# Substitutions in a minibinder for an apicomplexan 20 kDa chaperonin

The site on the chloroplastic 20 kDa chaperonin from Apicomplexa posed a mixed chemical problem. It offered a strand edge with backbone groups available for hydrogen bonding, alongside loops in which hydrophobic side chains lay among charged ones. A binder had to cover the greasy surface without leaving its polar neighbours buried and unpaired.

Target sequence: MAANAASKFIPLLDRVLVQKIAVPTKTKSGLFLPDSAQKNISAHMAKVLAVGKGRPNMKTGEFIPPCVQVGQTVVVPEYGGMKVVIDEQEMQVFRSDDLIAIVQE

Starting minibinder, 72 residues: GIIISKREFIEINRQFNDLLERLLKASPKEQKRLIRKAERRLKKQYNPAAFEFARYLLRIIKEDLEELRRSS

Predicted starting complex, target first:
């Protein structure tokens, strides 16, 4: 369901459903992350679970899709977003413009 | 945070996407009517926790419609 839910599971407009991920004290390369970096950036990393259609152009009716895709990892702000518990899993809804960054692998 | 089942989350989101498509084509007066009608229906249809998610989406729609008019 979740993996193939894009057509059935569409956040409203430019909203994005995310789920925060656990962040290790070390990077994938094994380097240690300082505590301040974890609290400010890596502690707020989340996986994109669903993406809305985007912002409509009121003149043409066409949607401008958000710049993020399902499966990407993003950095989210500490505040904002709507916290939702769905079947005992905590998730959040953010506006795409409020996402801080896309984390590349 | 809002506690909701996956079924309710998906269903409410779908209803609001359908509502939004209608709202984008409607006059401001008709938008008010459609939003009020949807709120009353959803309040009867869902328990308080699920309806709280619906209220959040109603707030979003109102704010987004206002913003879209300012930017167009």
């Amino acid at each position: 369901m979740a993996a193939n839910a894009a057509s059935k599971f569409i956040p409203l407009l430019d909203r994005v459903l995310v789920q925060k991920i656990a962040v290790p004290t070390k990077t994938k390369s094994g380097l240690f992350l300082p505590d301040s970096a974890q609290k400010n950036i890596s502690a707020h990393m989340a996986k994109v679970l669903a993406v809305g259609k985007g912002r409509p152009n009121m003149k043409t009716g066409e949607f401008i899709p958000p710049c993020v895709q399902v499966g990407q990892t993003v950095v989210v702000p500490e505040y904002g977003g709507m916290k939702v518990v769905i079947d005992e899993q905590e998730m959040q809804v953010f506006r795409s413009d409020d996402l801080i960054a896309i984390v590349q692998e | 945070g809002i506690i909701i089942s996956k079924r309710e989350f998906i269903e409410i989101n779908r209803q609001f996407n359908d509502l939004l498509e209608r709202l984008l084509k409607a006059s401001p007066k008709e938008q008010k009517r459609l939003i009020r009608k949807a709120e009353r229906r959803l309040k009867k249809q869902y328990n308080p926790a699920a309806f709280e998610f619906a209220r959040y989406l109603l707030r979003i729609i109102k704010e987004d419609l206002e913003e879209l008019r300012r930017s167009s």

All structures and binding outcomes here were computed, not measured. In the starting model, the binder's short strand paired with target Lys83, Val85 and Asp87, while its first and third helices covered target Leu12 and Leu13 and reached Pro56 and Met58. Each variant was made from the baseline, the best design at that point, and compared with it.

## Leu24 to Met

Binder Leu24, in the first helix, rested against target Pro56 and Met58. With Met in its place, the predicted binding verdict was much worse, and the baseline stood. The variant had no reliable pose, leaving only the inference that a flexible, unbranched chain could not reproduce leucine's fit.

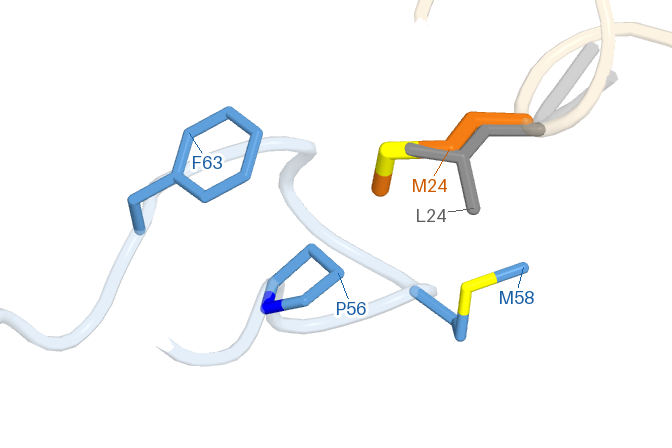
Leu24 to Met, overlaid on the earlier pose, with the old side chain gray, the new one orange, and target Pro56, Met58 and Phe63 blue. In every panel, a dashed line is a polar contact in that particular model; the text counts only contacts that most of the models share.

## Ile60 to Trp and Ile61 to Trp

In the binder's third helix, Ile60 lay against target Arg15 and Ile61 against target Leu12. Tryptophan at both positions, when placed in the baseline, shifted predicted binding sharply for the worse, and the pair was dropped. The complex could not be modelled with confidence. The indole rings may have crowded the interface, but neither could be blamed individually.

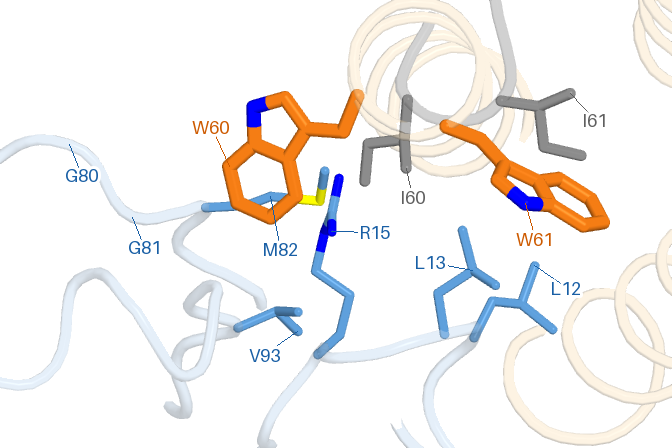
Ile60 to Trp and Ile61 to Trp, near target Leu12, Leu13, Arg15 and Met82.

## Asn13 to Leu

Binder Asn13, in the first helix, only grazed target Ile10, Pro11 and Leu12. Leu at this position had essentially no computed effect on binding and was not kept. It leaned on target Phe9, a hydrophobic gain that perhaps only offset the loss of the amide.

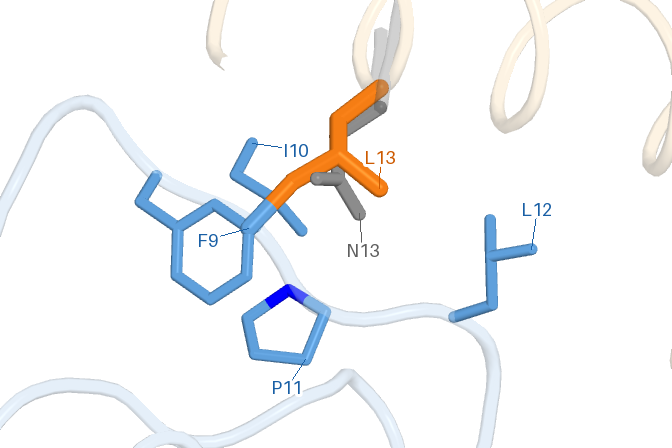
Asn13 to Leu, with target Phe9, Ile10, Pro11 and Leu12.

## Leu24 to Phe

Binder Leu24, seated on target Pro56 and Met58, was changed to Phe. The outcome was a steep decline in predicted binding, so Leu stayed. No trustworthy pose emerged. Together with the Met result, this suggested that shape mattered here beyond hydrophobicity.

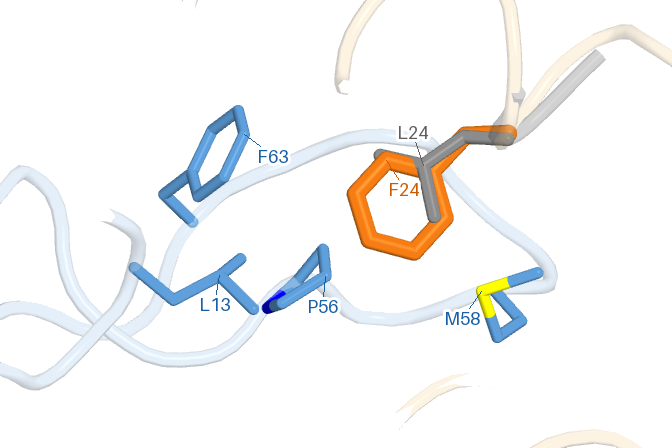
Leu24 to Phe, overlaid on the earlier pose beside target Leu13, Pro56, Met58 and Phe63.

## Ile2 to Tyr and Asn17 to Met

Ile2, in the binder's strand, touched target Met82 and made backbone hydrogen bonds with Lys83 and Val85. Binder Asn17, in the first helix, hydrogen-bonded to the backbone of target Ile10. For Tyr2 and Met17 together, the predicted verdict was strongly unfavorable, and both were discarded.

The binder's placement became uncertain. Met could not supply the amide's hydrogen bond, and Tyr may have disturbed the strand pairing, but their effects were not separated.

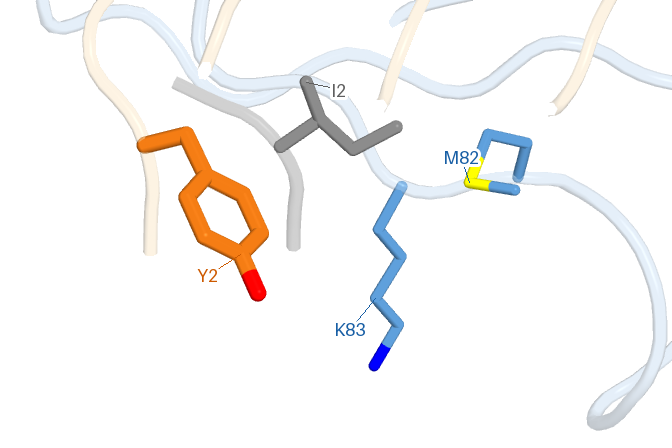
Ile2 to Tyr, overlaid on the earlier pose beside target Met82 and Lys83.

## Arg14 to Asn

Binder Arg14, in the first helix, made glancing contact with target Lys8. With Asn there, predicted binding held about steady, and the baseline was retained. Asn also just brushed Lys8. The salt bridge from binder Glu21 to target Lys53 disappeared, apparently at little cost.

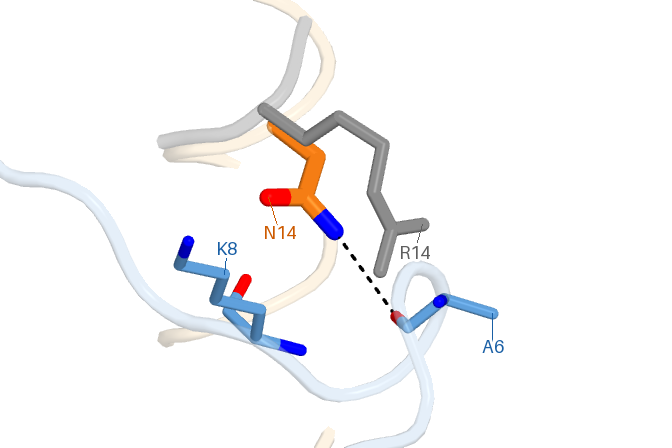
Arg14 to Asn, with target Ala6 and Lys8.

## Arg14 to Lys

Changing binder Arg14 to Lys preserved the positive charge at the fringe of target Lys8. Placed in the baseline, it left predicted binding about where it was and was not adopted. The lysine made no lasting target contact, consistent with a peripheral position.

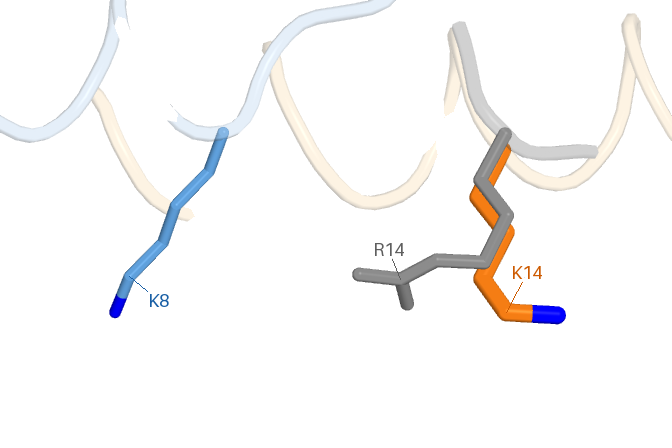
Arg14 to Lys, with target Lys8.

## Lys6 to Ser

Binder Lys6, early in the first helix, lay against target Ile86 and hydrogen-bonded through its backbone to target Asp87. Ser at this position was favorable for predicted binding, and the variant became the baseline.

Ser kept the backbone bond and added a side-chain hydrogen bond to Asp87. Elsewhere, binder Ile10 met target Ala5, binder Asn13 met target Ile10, and binder Tyr56 met target Val93, while binder Glu21 lost its salt bridge to target Lys53. A short hydroxyl side chain suits a nearby carboxylate, and it may have let the helices settle closer.

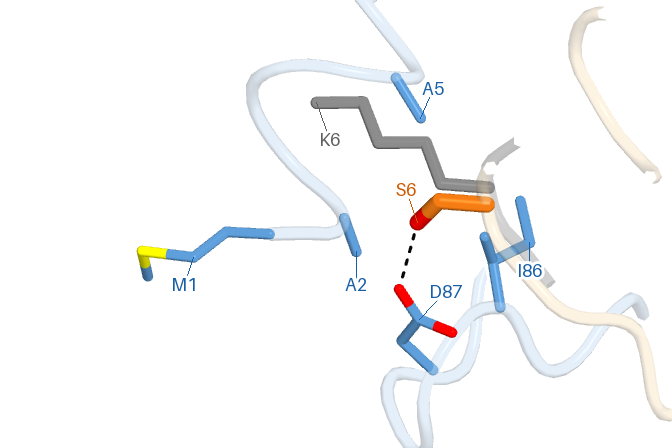
Lys6 to Ser, near target Ala5, Ile86 and Asp87.

## Ile35 to Leu

Binder Ile35, in the second helix and without persistent target contact, was changed to Leu. The outcome for predicted binding was no appreciable change, so Ile remained. Leu likewise stayed off the interface, which probably explained the indifference.

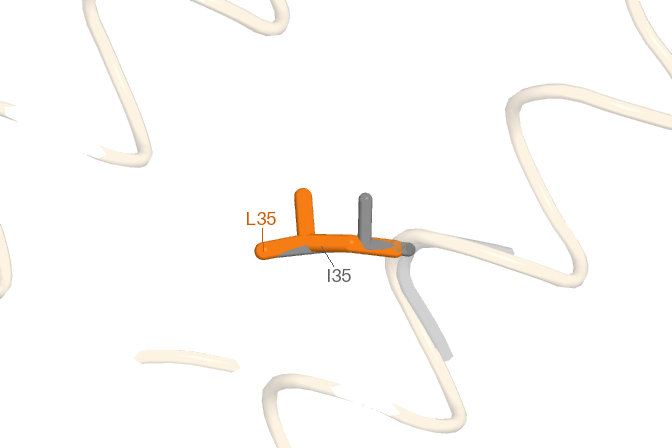
Ile35 to Leu, with no target residue close enough to draw.

## Ser6 to Ile

Binder Ser6 held target Asp87 through both backbone and side chain. For Ile at this position, the predicted verdict was unfavorable, and Ser was kept.

Ile retained the backbone bond and touched target Ala5, Ile86 and Asp87, but lacked the hydroxyl. Binder Asn13 and Asn17 stopped packing against target Ile10, although binder Leu24 gained contact with target Pro56. Added nonpolar surface seemed a poor exchange for a small polar partner to Asp87.

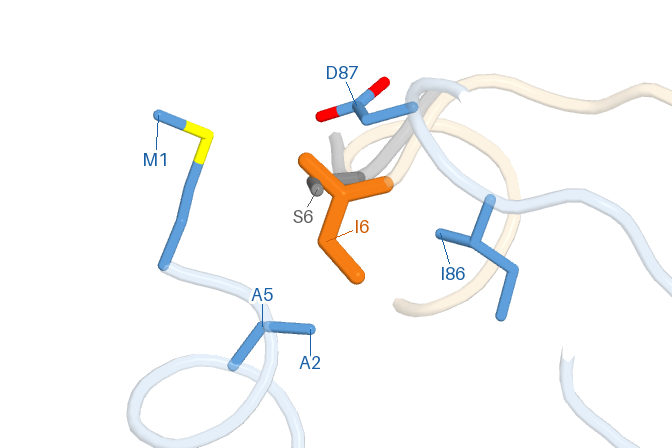
Ser6 to Ile, near target Ala5, Ile86 and Asp87.

## Gly1 to Ser

Gly1, just ahead of the binder's strand, scarcely reached target Lys83. With Ser there, predicted binding improved, and the substitution joined the baseline. Ser only skimmed target Lys83, Val85 and Glu90, so the contacts did not clearly explain the gain.

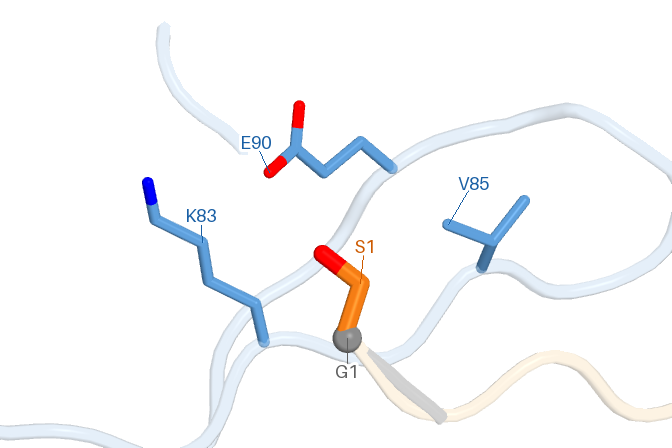
Gly1 to Ser, with target Lys83, Val85 and Glu90.

## Phe53 to Glu

Binder Phe53, in the third helix, sat against target Phe9 and Val84. Glu, when placed there in the baseline, shifted predicted binding unfavorably and was rejected.

Glu made no stable target contact, and binder Ile2 lost both its packing against target Met82 and its backbone bonds to Lys83 and Val85. New contacts from binder Phe9, Glu21 and Leu24 did not compensate. A carboxylate probably suited this hydrophobic patch poorly and loosened the neighbouring strand.

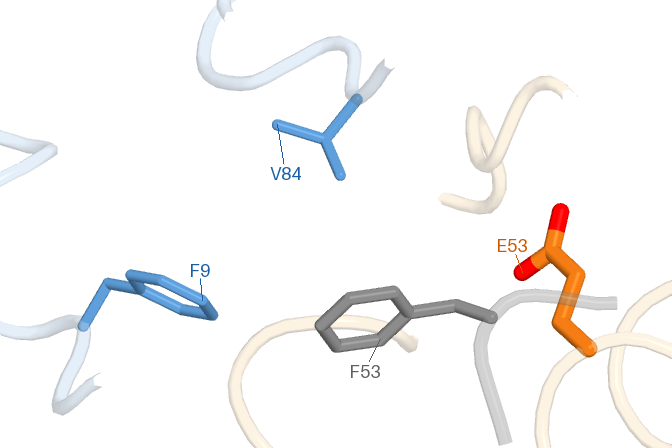
Phe53 to Glu, with target Phe9 and Val84.

## Ile2 to Leu

Binder Ile2 contacted target Met82 and paired with the backbone of Lys83 and Val85. Its isomer Leu was unfavorable for predicted binding, so the baseline stood. The same contacts persisted and offered no explanation, though the preference of beta-branched residues for strands may have contributed.

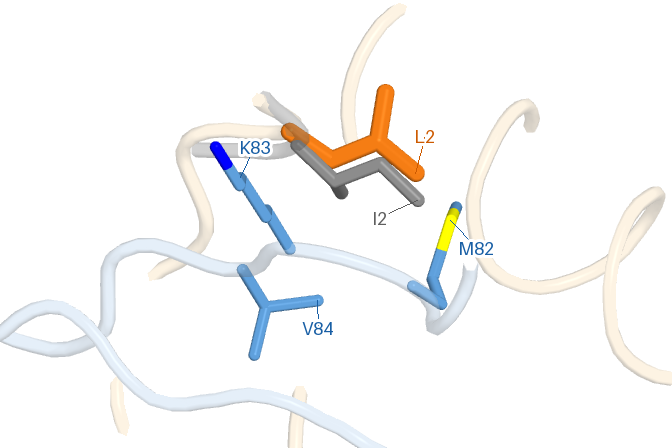
Ile2 to Leu, with target Met82, Lys83 and Val84.

## Leu68 to Trp

Binder Leu68, which nestled against target Arg55, Pro56 and Met58 from the third helix, was changed to Trp. The outcome was a large decline in predicted binding, and Leu was retained.

Trp kept those partners and also reached target Leu13. However, binder Glu67 lost its salt bridge to target Arg95, and binder Asn13 no longer packed against target Ile10. The larger ring may have displaced the helices despite touching more target locally.

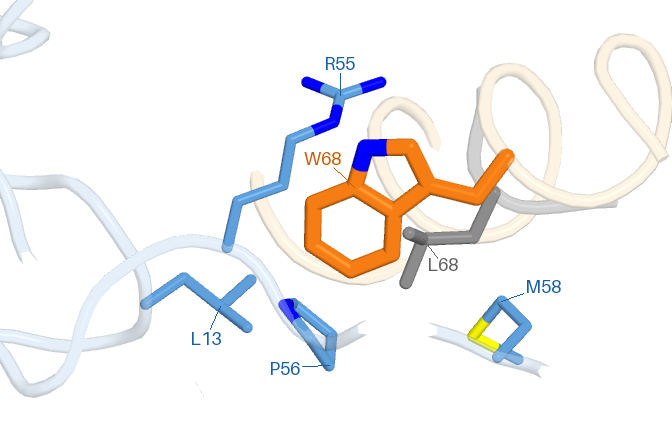
Leu68 to Trp, with target Leu13, Arg55, Pro56 and Met58.

## Leu24 to Tyr

In this baseline, binder Leu24 only lightly touched target Pro56, Met58 and Phe63. For Tyr in its place, the predicted verdict was strongly unfavorable, and Leu again stayed. No dependable pose was found. The Met, Phe and Tyr results all pointed to a need for leucine's compact shape, whether at the interface or within the binder's own fold.

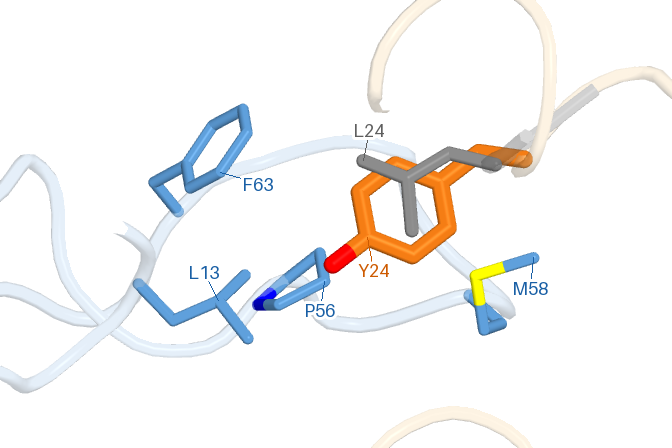
Leu24 to Tyr, overlaid on the earlier pose beside target Leu13, Pro56, Met58 and Phe63.

## Leu65 to Phe and Ser72 to Gln

Binder Leu65, in the third helix, had no consistent target contact, and the terminal Ser72 just brushed target Met58. With Phe65 and Gln72 together, predicted binding improved, and both entered the baseline.

Both new side chains lay against target Met58, and Gln72 hydrogen-bonded to the backbone of target Pro56 and Met58. Binder Leu24 settled onto target Pro56 and Phe63, while binder Phe53 left target Val84. Fuller enclosure of Met58 plausibly helped, but neither substitution was tested alone.

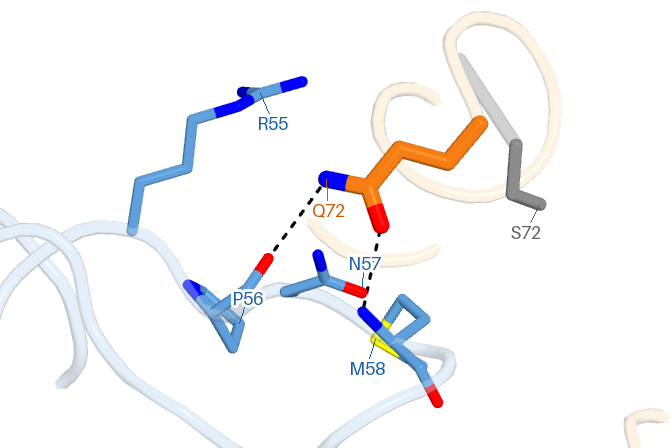
Ser72 to Gln, with target Arg55, Pro56, Asn57 and Met58.

## Asn13 to Leu in the updated baseline

Binder Asn13 now rested on target Phe9 and Ile10 and hydrogen-bonded to the latter's backbone. Leu, when placed in this baseline, shifted predicted binding far to the unfavorable side and was not kept.

Leu retained only the contact with target Phe9. Binder Ile10 lost target Lys8 and binder Phe53 lost target Phe9, although binder Glu21 regained its salt bridge. The once-neutral substitution had probably become costly because the amide had acquired a backbone partner that Leu could not satisfy.

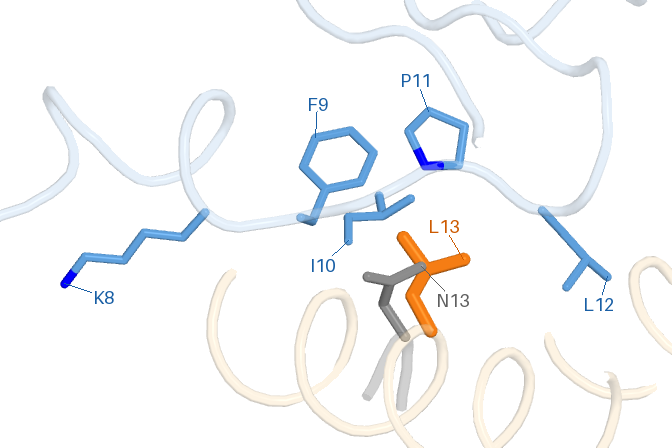
Asn13 to Leu, with target Lys8, Phe9, Ile10, Pro11 and Leu12.

## The resulting design

The best design carried Gly1 to Ser, Lys6 to Ser, Leu65 to Phe and Ser72 to Gln. Its predicted binding was far better than that of the starting design, and its interface was modelled with confidence.

Final sequence: SIIISSREFIEINRQFNDLLERLLKASPKEQKRLIRKAERRLKKQYNPAAFEFARYLLRIIKEDFEELRRSQ

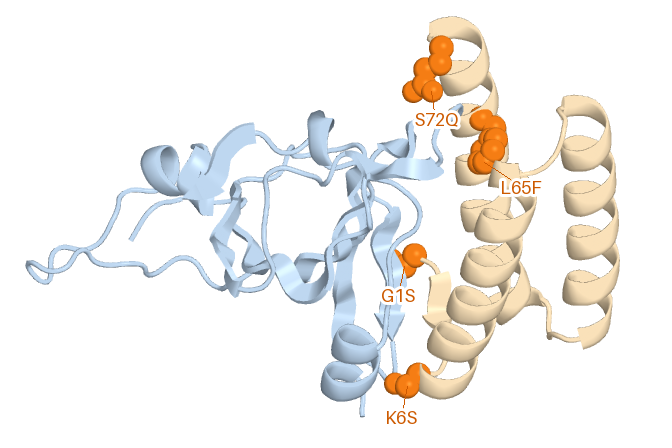
The final complex, with the target pale blue, the binder pale orange, and side chains that differ from the start as orange spheres.

## What this target wanted from a binder

At the target's strand edge, the predictions favored backbone pairing through binder Ile2 and Ile4, with Ile preferred over Leu at position 2. They also favored Ser at position 1 and a small hydrogen-bond donor at position 6, facing target Asp87.

In the middle, the favored design used amides at binder positions 13 and 17 to engage the backbone of target Ile10. Hydrophobic binder residues Phe16, Leu20, Leu57 and Ile61 covered target Leu12 and Leu13, and binder Phe9 and Phe53 met target Phe9. Binder Asp64 and Glu67 paired with target Arg15 and Arg95, though neither acid was varied. Around target Pro56 and Met58, the predictions favored leucines at binder positions 24 and 68, supported by Phe65 and Gln72 together.

Binder positions 14 and 35 tolerated the substitutions tried. The predictions disfavored Met or aromatic rings at 24, Trp at 68 or at 60 and 61 together, Tyr2 combined with Met17, and Glu at 53. They also disfavored hydrophobic replacements at 6 and 13 once those side chains were hydrogen-bonded to the target.